# Reshaping a nanobody against a long-chain-fatty-acid–CoA ligase

Let's begin with a proline. It sits in a helix of our target, a bacterial long-chain-fatty-acid–CoA ligase, and several side chains of our starting nanobody gather around its ring. Everything we will see, structures and changes in binding alike, is computed rather than measured.

Here is the target: MENDLKQTRWVSQAVMYGDRRPYPVMLITLDEEEIVPWAQAQGIEDTSIAALSRHPQVLELIQGELDRANARYAQVEQVKRFFILDHDLSQETGELTPTLKVKRNVVNEKYAESFSALYG

And here is the starting nanobody, numbered sequentially along its chain: QVQLVESGGGLVQAGGSLRLSCAASGRSLSDDTFGWFRQAPGKEREFVAVVFDDGGSTDYAHSVKGRFTISRDNAKNTVYLQMNSLKPEDTAVYYCAVVVPQYEGLYDLYWGQGTQVTVSS

Modelled complex:
Amino acid sequence: MENDLKQTRWVSQAVMYGDRRPYPVMLITLDEEEIVPWAQAQGIEDTSIAALSRHPQVLELIQGELDRANARYAQVEQVKRFFILDHDLSQETGELTPTLKVKRNVVNEKYAESFSALYG
Amino acid sequence: QVQLVESGGGLVQAGGSLRLSCAASGRSLSDDTFGWFRQAPGKEREFVAVVFDDGGSTDYAHSVKGRFTISRDNAKNTVYLQMNSLKPEDTAVYYCAVVVPQYEGLYDLYWGQGTQVTVSS
Repeated sequence: MENDLKQTRWVSQAVMYGDRRPYPVMLITLDEEEIVPWAQAQGIEDTSIAALSRHPQVLELIQGELDRANARYAQVEQVKRFFILDHDLSQETGELTPTLKVKRNVVNEKYAESFSALYG
Repeated sequence: QVQLVESGGGLVQAGGSLRLSCAASGRSLSDDTFGWFRQAPGKEREFVAVVFDDGGSTDYAHSVKGRFTISRDNAKNTVYLQMNSLKPEDTAVYYCAVVVPQYEGLYDLYWGQGTQVTVSS
């Protein structure tokens, strides 16, 4: 699931969460190099990542990618909800390794409240 | 908690005008971003217009720029879509949507039930 989402044009990082939870959820970060030119082509004026993460057209774009990815999995494996960070993960903040891989422990702890809100 | 009810759809001749309304309850509009989407038969839902929570900045899909105007009336907790110079290609179910902030980086997108707009030639 995560790899399917990460291979889409618009997604930089996809981090699945759901251990001991009723269903899986996903943290999404946007790929600035892909999403910004796309947003400009749509006529979106504010193309900052923070603005795009809350833009309804972007939210719907990501939902469509998730629906497509979910179609390949059984119901219990399907991601039910997601959120888009208003920034990307980085090595400088400790969220990525020097080889730019996600540190799951760091991300799970840092965004624990955001993940929990998806089950509310 | 947020409920959206669209109204104002109907049958209209090409070149005509129609005004859609979206009544919101459960939250004040001044804190939220609102948008309109539409879905024609056999097509994916597409973006139409947005009015942001930053004092009313707007954006439009290229296909409707200059013909459609999104606006809000915070006193009535209502968002409008004024549709002018309507074309048969504008025929669709129109959905109101609201982007509700939850936590840092987390936004929920809530949808209304939709209202049908049919433009005859």

That proline is the target's Pro56, close to Arg54, His55, Leu59 and Glu60. Each trial mutates the best nanobody so far, which we call the parent, and only improvements are carried forward.

## Leu109 to Phe

It seems that Leu109 to Phe, in CDR3, is unfavorable to predicted binding. The leucine only grazes the target's Pro56, Leu59 and Glu60, yet the variant cannot be placed with confidence. Perhaps there is too little room for a ring.

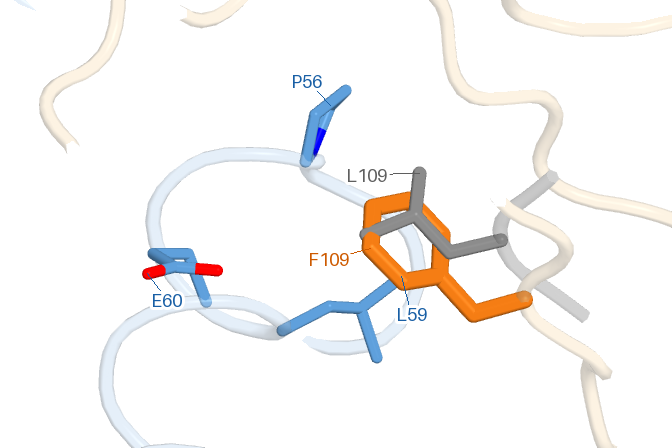
Leu109 to Phe by the target's Pro56, Leu59 and Glu60, with the old side chain gray, the new one orange and target residues blue. Only one of the repeated predictions is pictured each time, with dashes for its possible hydrogen bonds; the description keeps to bonds found in a majority of the models.

## Gln102 to Leu

With Gln102 to Leu, predicted affinity increases greatly. This CDR3 glutamine has no lasting contact, whereas leucine brushes the target's Arg81, Phe83, Ala117 and Leu118. That largely nonpolar patch plausibly prefers a hydrocarbon to an amide, though the nanobody's Glu44 also gains a salt bridge to the target's Arg68. Leu102 joins the parent.

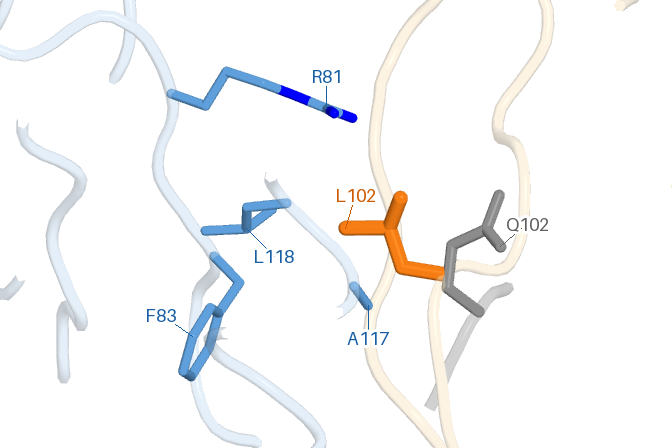
Gln102 to Leu by the target's Arg81, Phe83, Ala117 and Leu118.

## Glu104 to Gly

The Glu104 to Gly variant is predicted to associate far less readily than the parent. Neither residue touches the target steadily, so direct contacts don't explain this. Glycine may loosen CDR3.

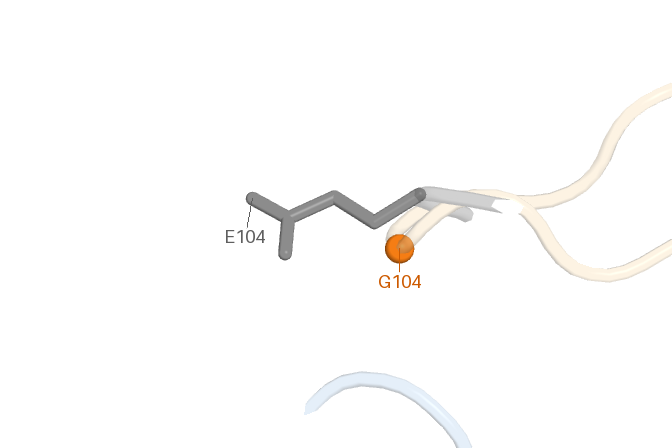
Glu104 to Gly, with no target residue near enough to draw.

## Leu102 to Asn and Tyr107 to Met

With Leu102 to Asn and Tyr107 to Met, the modelled grip is much looser, and no reliable pose emerges. We have put an amide back by the nonpolar patch and removed a ring that lies against the target's Arg54. Either could be responsible.

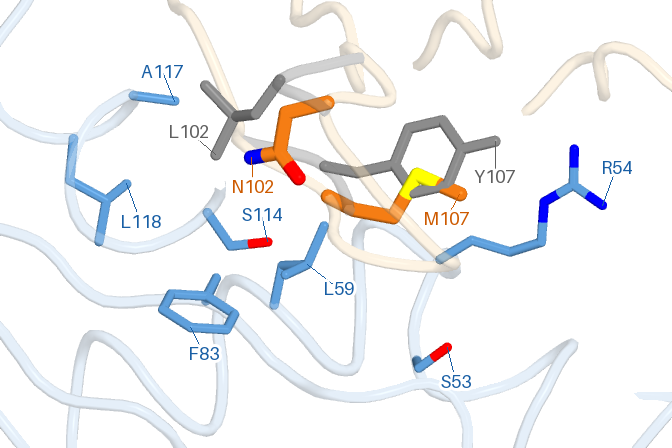
Leu102 to Asn and Tyr107 to Met, with target residues including Arg54, Phe83 and Leu118.

## Val99 to Phe

Once Val99 to Phe is introduced, the predicted interaction weakens sharply. This CDR3 valine nestles against the target's Pro56 and Leu59. With phenylalanine the pose becomes uncertain, suggesting that the ring overfills the space.

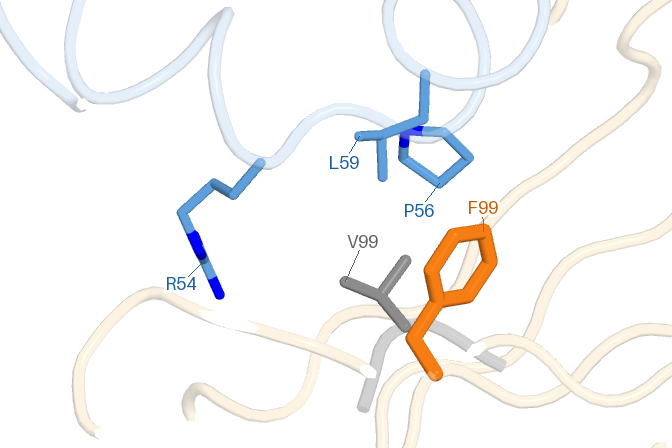
Val99 to Phe by the target's Arg54, Pro56 and Leu59.

## Leu106 to Phe

Leu106 to Phe appears highly unfavorable to predicted binding. The ring keeps this CDR3 leucine's contacts with the target's Phe83, Leu85 and Ser114, and adds Tyr111. Elsewhere, though, the nanobody loses its salt bridge to Arg68 and a hydrogen bond to His55, so the extra bulk may shift its seating.

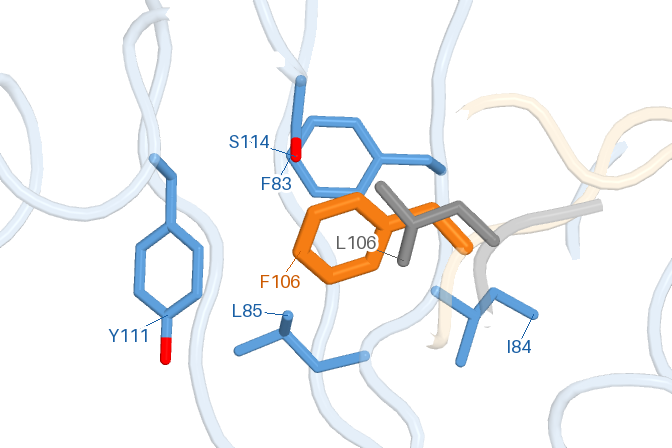
Leu106 to Phe by the target's Phe83, Ile84, Leu85, Tyr111 and Ser114.

## Tyr103 to Ser

With Tyr103 to Ser, computed affinity decreases. The CDR3 tyrosine rests on the target's helix at Glu113 and Ser114. Serine offers a hydrogen bond to Ser114, which apparently cannot replace the ring's broad surface.

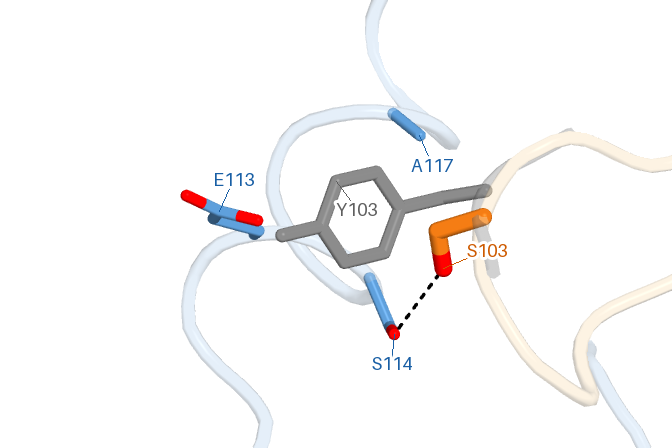
Tyr103 to Ser by the target's Glu113, Ser114 and Ala117.

## Asp108 to Glu

The Asp108 to Glu variant is expected to associate more readily than the parent. Both acids form a salt bridge from CDR3 to the target's Arg81, but glutamate is a carbon longer. That reach may let the loop settle, since our Leu102 now sits firmly on the target's Ala117 and Leu118. We keep Glu108.

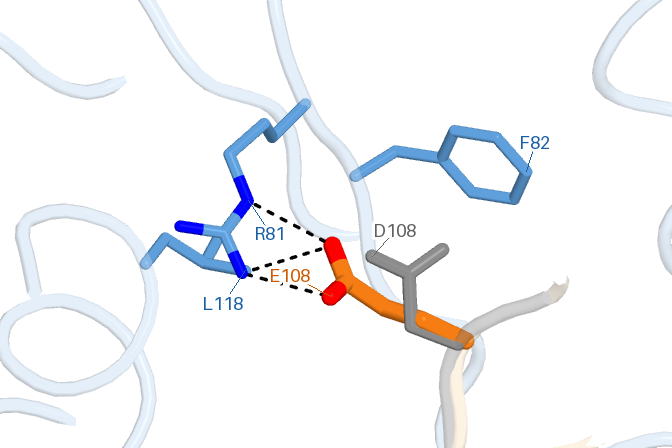
Asp108 to Glu by the target's Arg81, Phe82 and Leu118.

## Glu108 to Tyr and Leu109 to Pro

With Glu108 to Tyr and Leu109 to Pro, the predicted grip is far looser, and the placement is unreliable. Tyrosine has no charge for the target's Arg81. Proline constrains the backbone and replaces a leucine that now packs against the target's Pro56, Leu59 and Glu60. We cannot separate the effects.

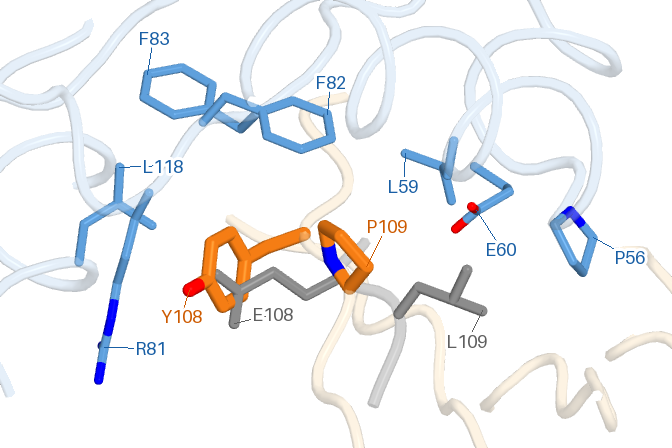
Glu108 to Tyr and Leu109 to Pro, with target residues including Pro56, Glu60 and Arg81.

## Glu108 to Val

Once Glu108 to Val is introduced, the modelled interaction weakens greatly, leaving no trustworthy pose. Short, neutral valine cannot pair with the target's Arg81, and with this mutation standing alone, the lost salt bridge is a likely cause.

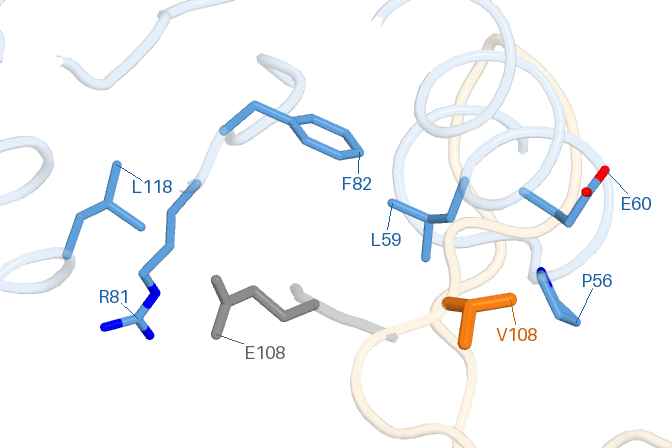
Glu108 to Val laid onto the parent's pose, with target residues including Arg81, Phe82 and Leu118.

## Glu104 to Gly, alongside Glu108

It seems that Glu104 to Gly, in the current parent, is unfavorable to predicted binding. Again neither residue makes steady contact. But our Leu102 slips off the target's Ala117 and Leu118, and our Tyr103 off Ser114, consistent with an indirect effect on loop shape.

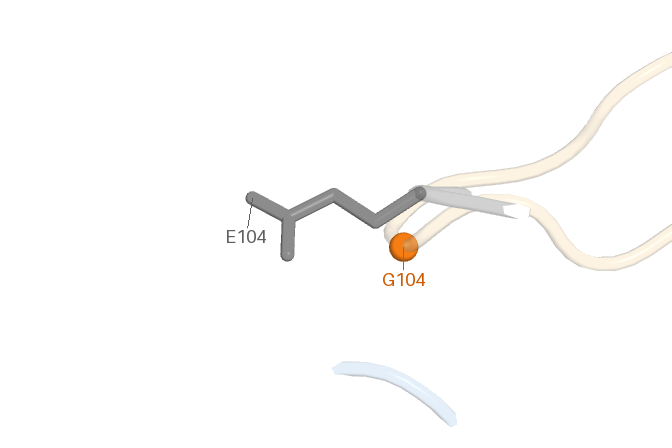
Glu104 to Gly, with no target residue within drawing range.

## Val99 to Ile

With Val99 to Ile, predicted affinity falls. Isoleucine touches the same target residues, Pro56 and Leu59, but our Thr33 loses Pro56 and our Leu102 loses Ala117. Despite new hydrogen bonds elsewhere, even one extra carbon seems to crowd this spot.

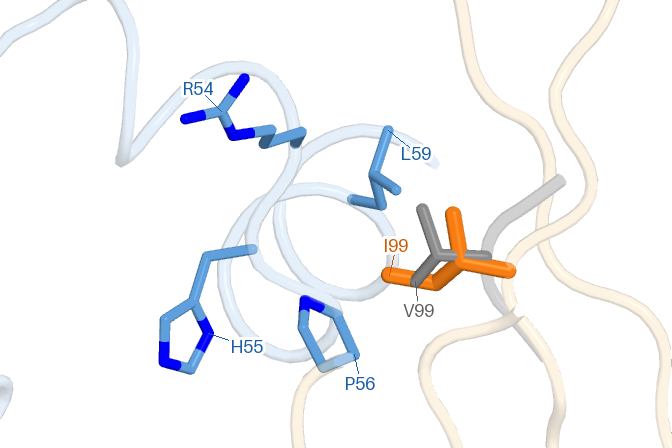
Val99 to Ile by the target's Arg54, His55, Pro56 and Leu59.

## Tyr103 to His and Leu106 to Trp

The variant with Tyr103 to His and Leu106 to Trp is predicted to associate much less readily. Histidine only skims the target's Glu113, Ser114 and Ala117, where tyrosine packs. Tryptophan retains leucine's partners, adding the target's Tyr111 and a hydrogen bond to Ser114. Either mutation may be costly, but added contacts evidently guarantee nothing.

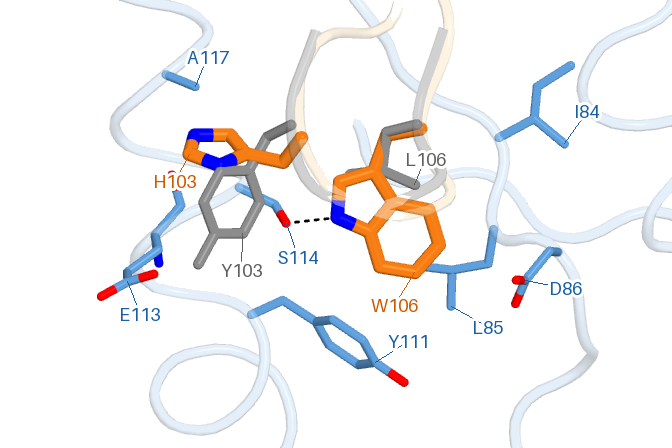
Tyr103 to His and Leu106 to Trp, with target residues including Leu85, Tyr111, Glu113 and Ser114.

## Glu108 to Ile

With Glu108 to Ile, the computed grip is much looser, and the pose is in doubt. Isoleucine offers more nonpolar surface than valine, but still nothing to answer the charge of the target's Arg81.

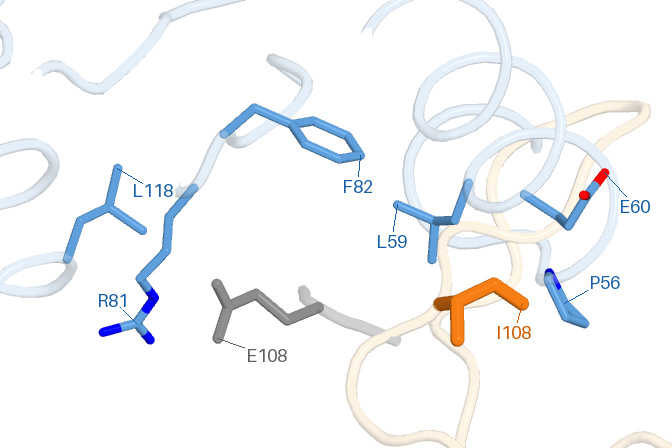
Glu108 to Ile laid onto the parent's pose, with target residues including Arg81, Phe82 and Leu118.

## Leu109 to Arg

Once Leu109 to Arg is introduced, the predicted interaction weakens drastically. Arginine could in principle pair with the target's Glu60, but no dependable pose appears. Leucine also covers the target's nonpolar Pro56 and Leu59, where a long, charged side chain probably fits poorly.

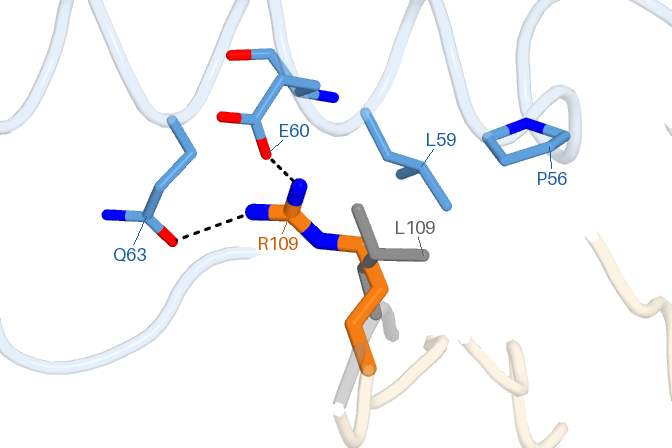
Leu109 to Arg by the target's Pro56, Leu59, Glu60 and Gln63.

## Thr33 to Val and Asp53 to Glu

Together, Thr33 to Val and Asp53 to Glu seem favorable to predicted binding. In CDR1, valine stays against the target's Pro56, trading a hydroxyl for a methyl that should suit the ring. In CDR2, glutamate preserves the salt bridge to the target's Arg54 with a longer reach. We cannot credit either alone, and both enter the parent.

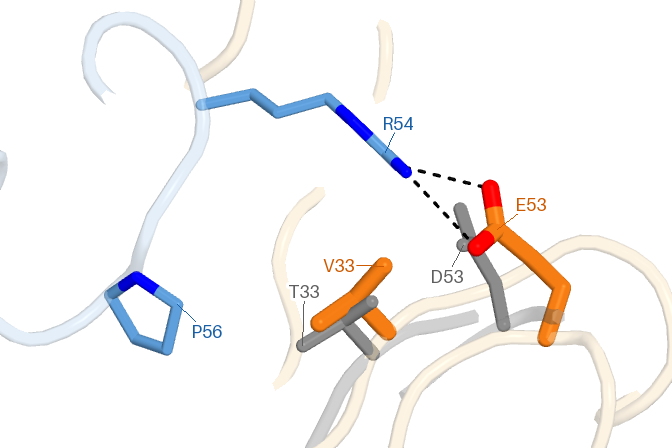
Thr33 to Val and Asp53 to Glu by the target's Arg54 and Pro56.

## Leu106 to Gly

With Leu106 to Gly, predicted affinity rises greatly. The leucine leans on the target's Phe83 and Ser114, while glycine just brushes the strand from Phe83 to Leu85. In this variant, our Gly105 and Tyr107 form backbone hydrogen bonds with the target's Asp86 and Ile84, respectively. Shedding the side chain may help CDR3 lie along that strand. We keep Gly106.

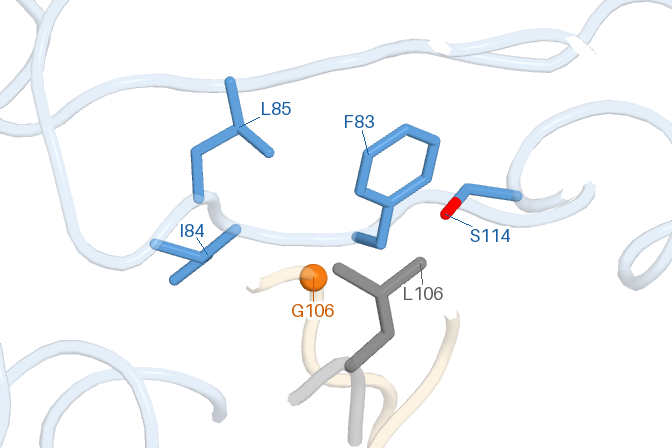
Leu106 to Gly by the target's Phe83, Ile84, Leu85 and Ser114.

## What this target wants

Our best design carries Val33, Glu53, Leu102, Gly106 and Glu108. It is predicted to bind far better than the start, with a confidently modelled interface.

Its sequence is: QVQLVESGGGLVQAGGSLRLSCAASGRSLSDDVFGWFRQAPGKEREFVAVVFEDGGSTDYAHSVKGRFTISRDNAKNTVYLQMNSLKPEDTAVYYCAVVVPLYEGGYELYWGQGTQVTVSS

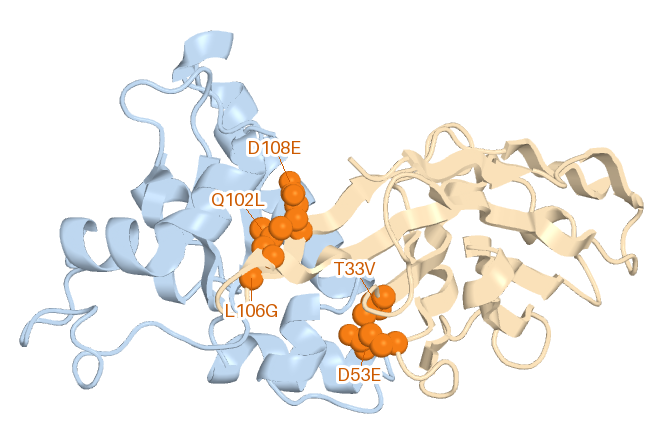
The final complex, with the target pale blue, the nanobody pale orange and side chains that differ from the start as orange spheres.

So what do the predictions favor? Around the target's Pro56, they favor modest aliphatic side chains: the nanobody's Val99 and Leu109, and possibly Val33. Our Phe37, Phe47, Val50 and Phe52, never mutated, complete the packing on that helix.

For the target's arginines, they favor acids: glutamate at 108 for Arg81 and, less certainly, glutamate at 53 for Arg54. Along CDR3, they favor leucine at 102 by the target's Phe83, tyrosine at 103 against its Glu113, and glycine at 106, where the backbone runs beside the target's strand.

They argue against enlarging nanobody residues 99, 106 or 109, removing the charge at 108, or shrinking 103 to serine. And glycine, so useful in the models at 106, is one to avoid at 104.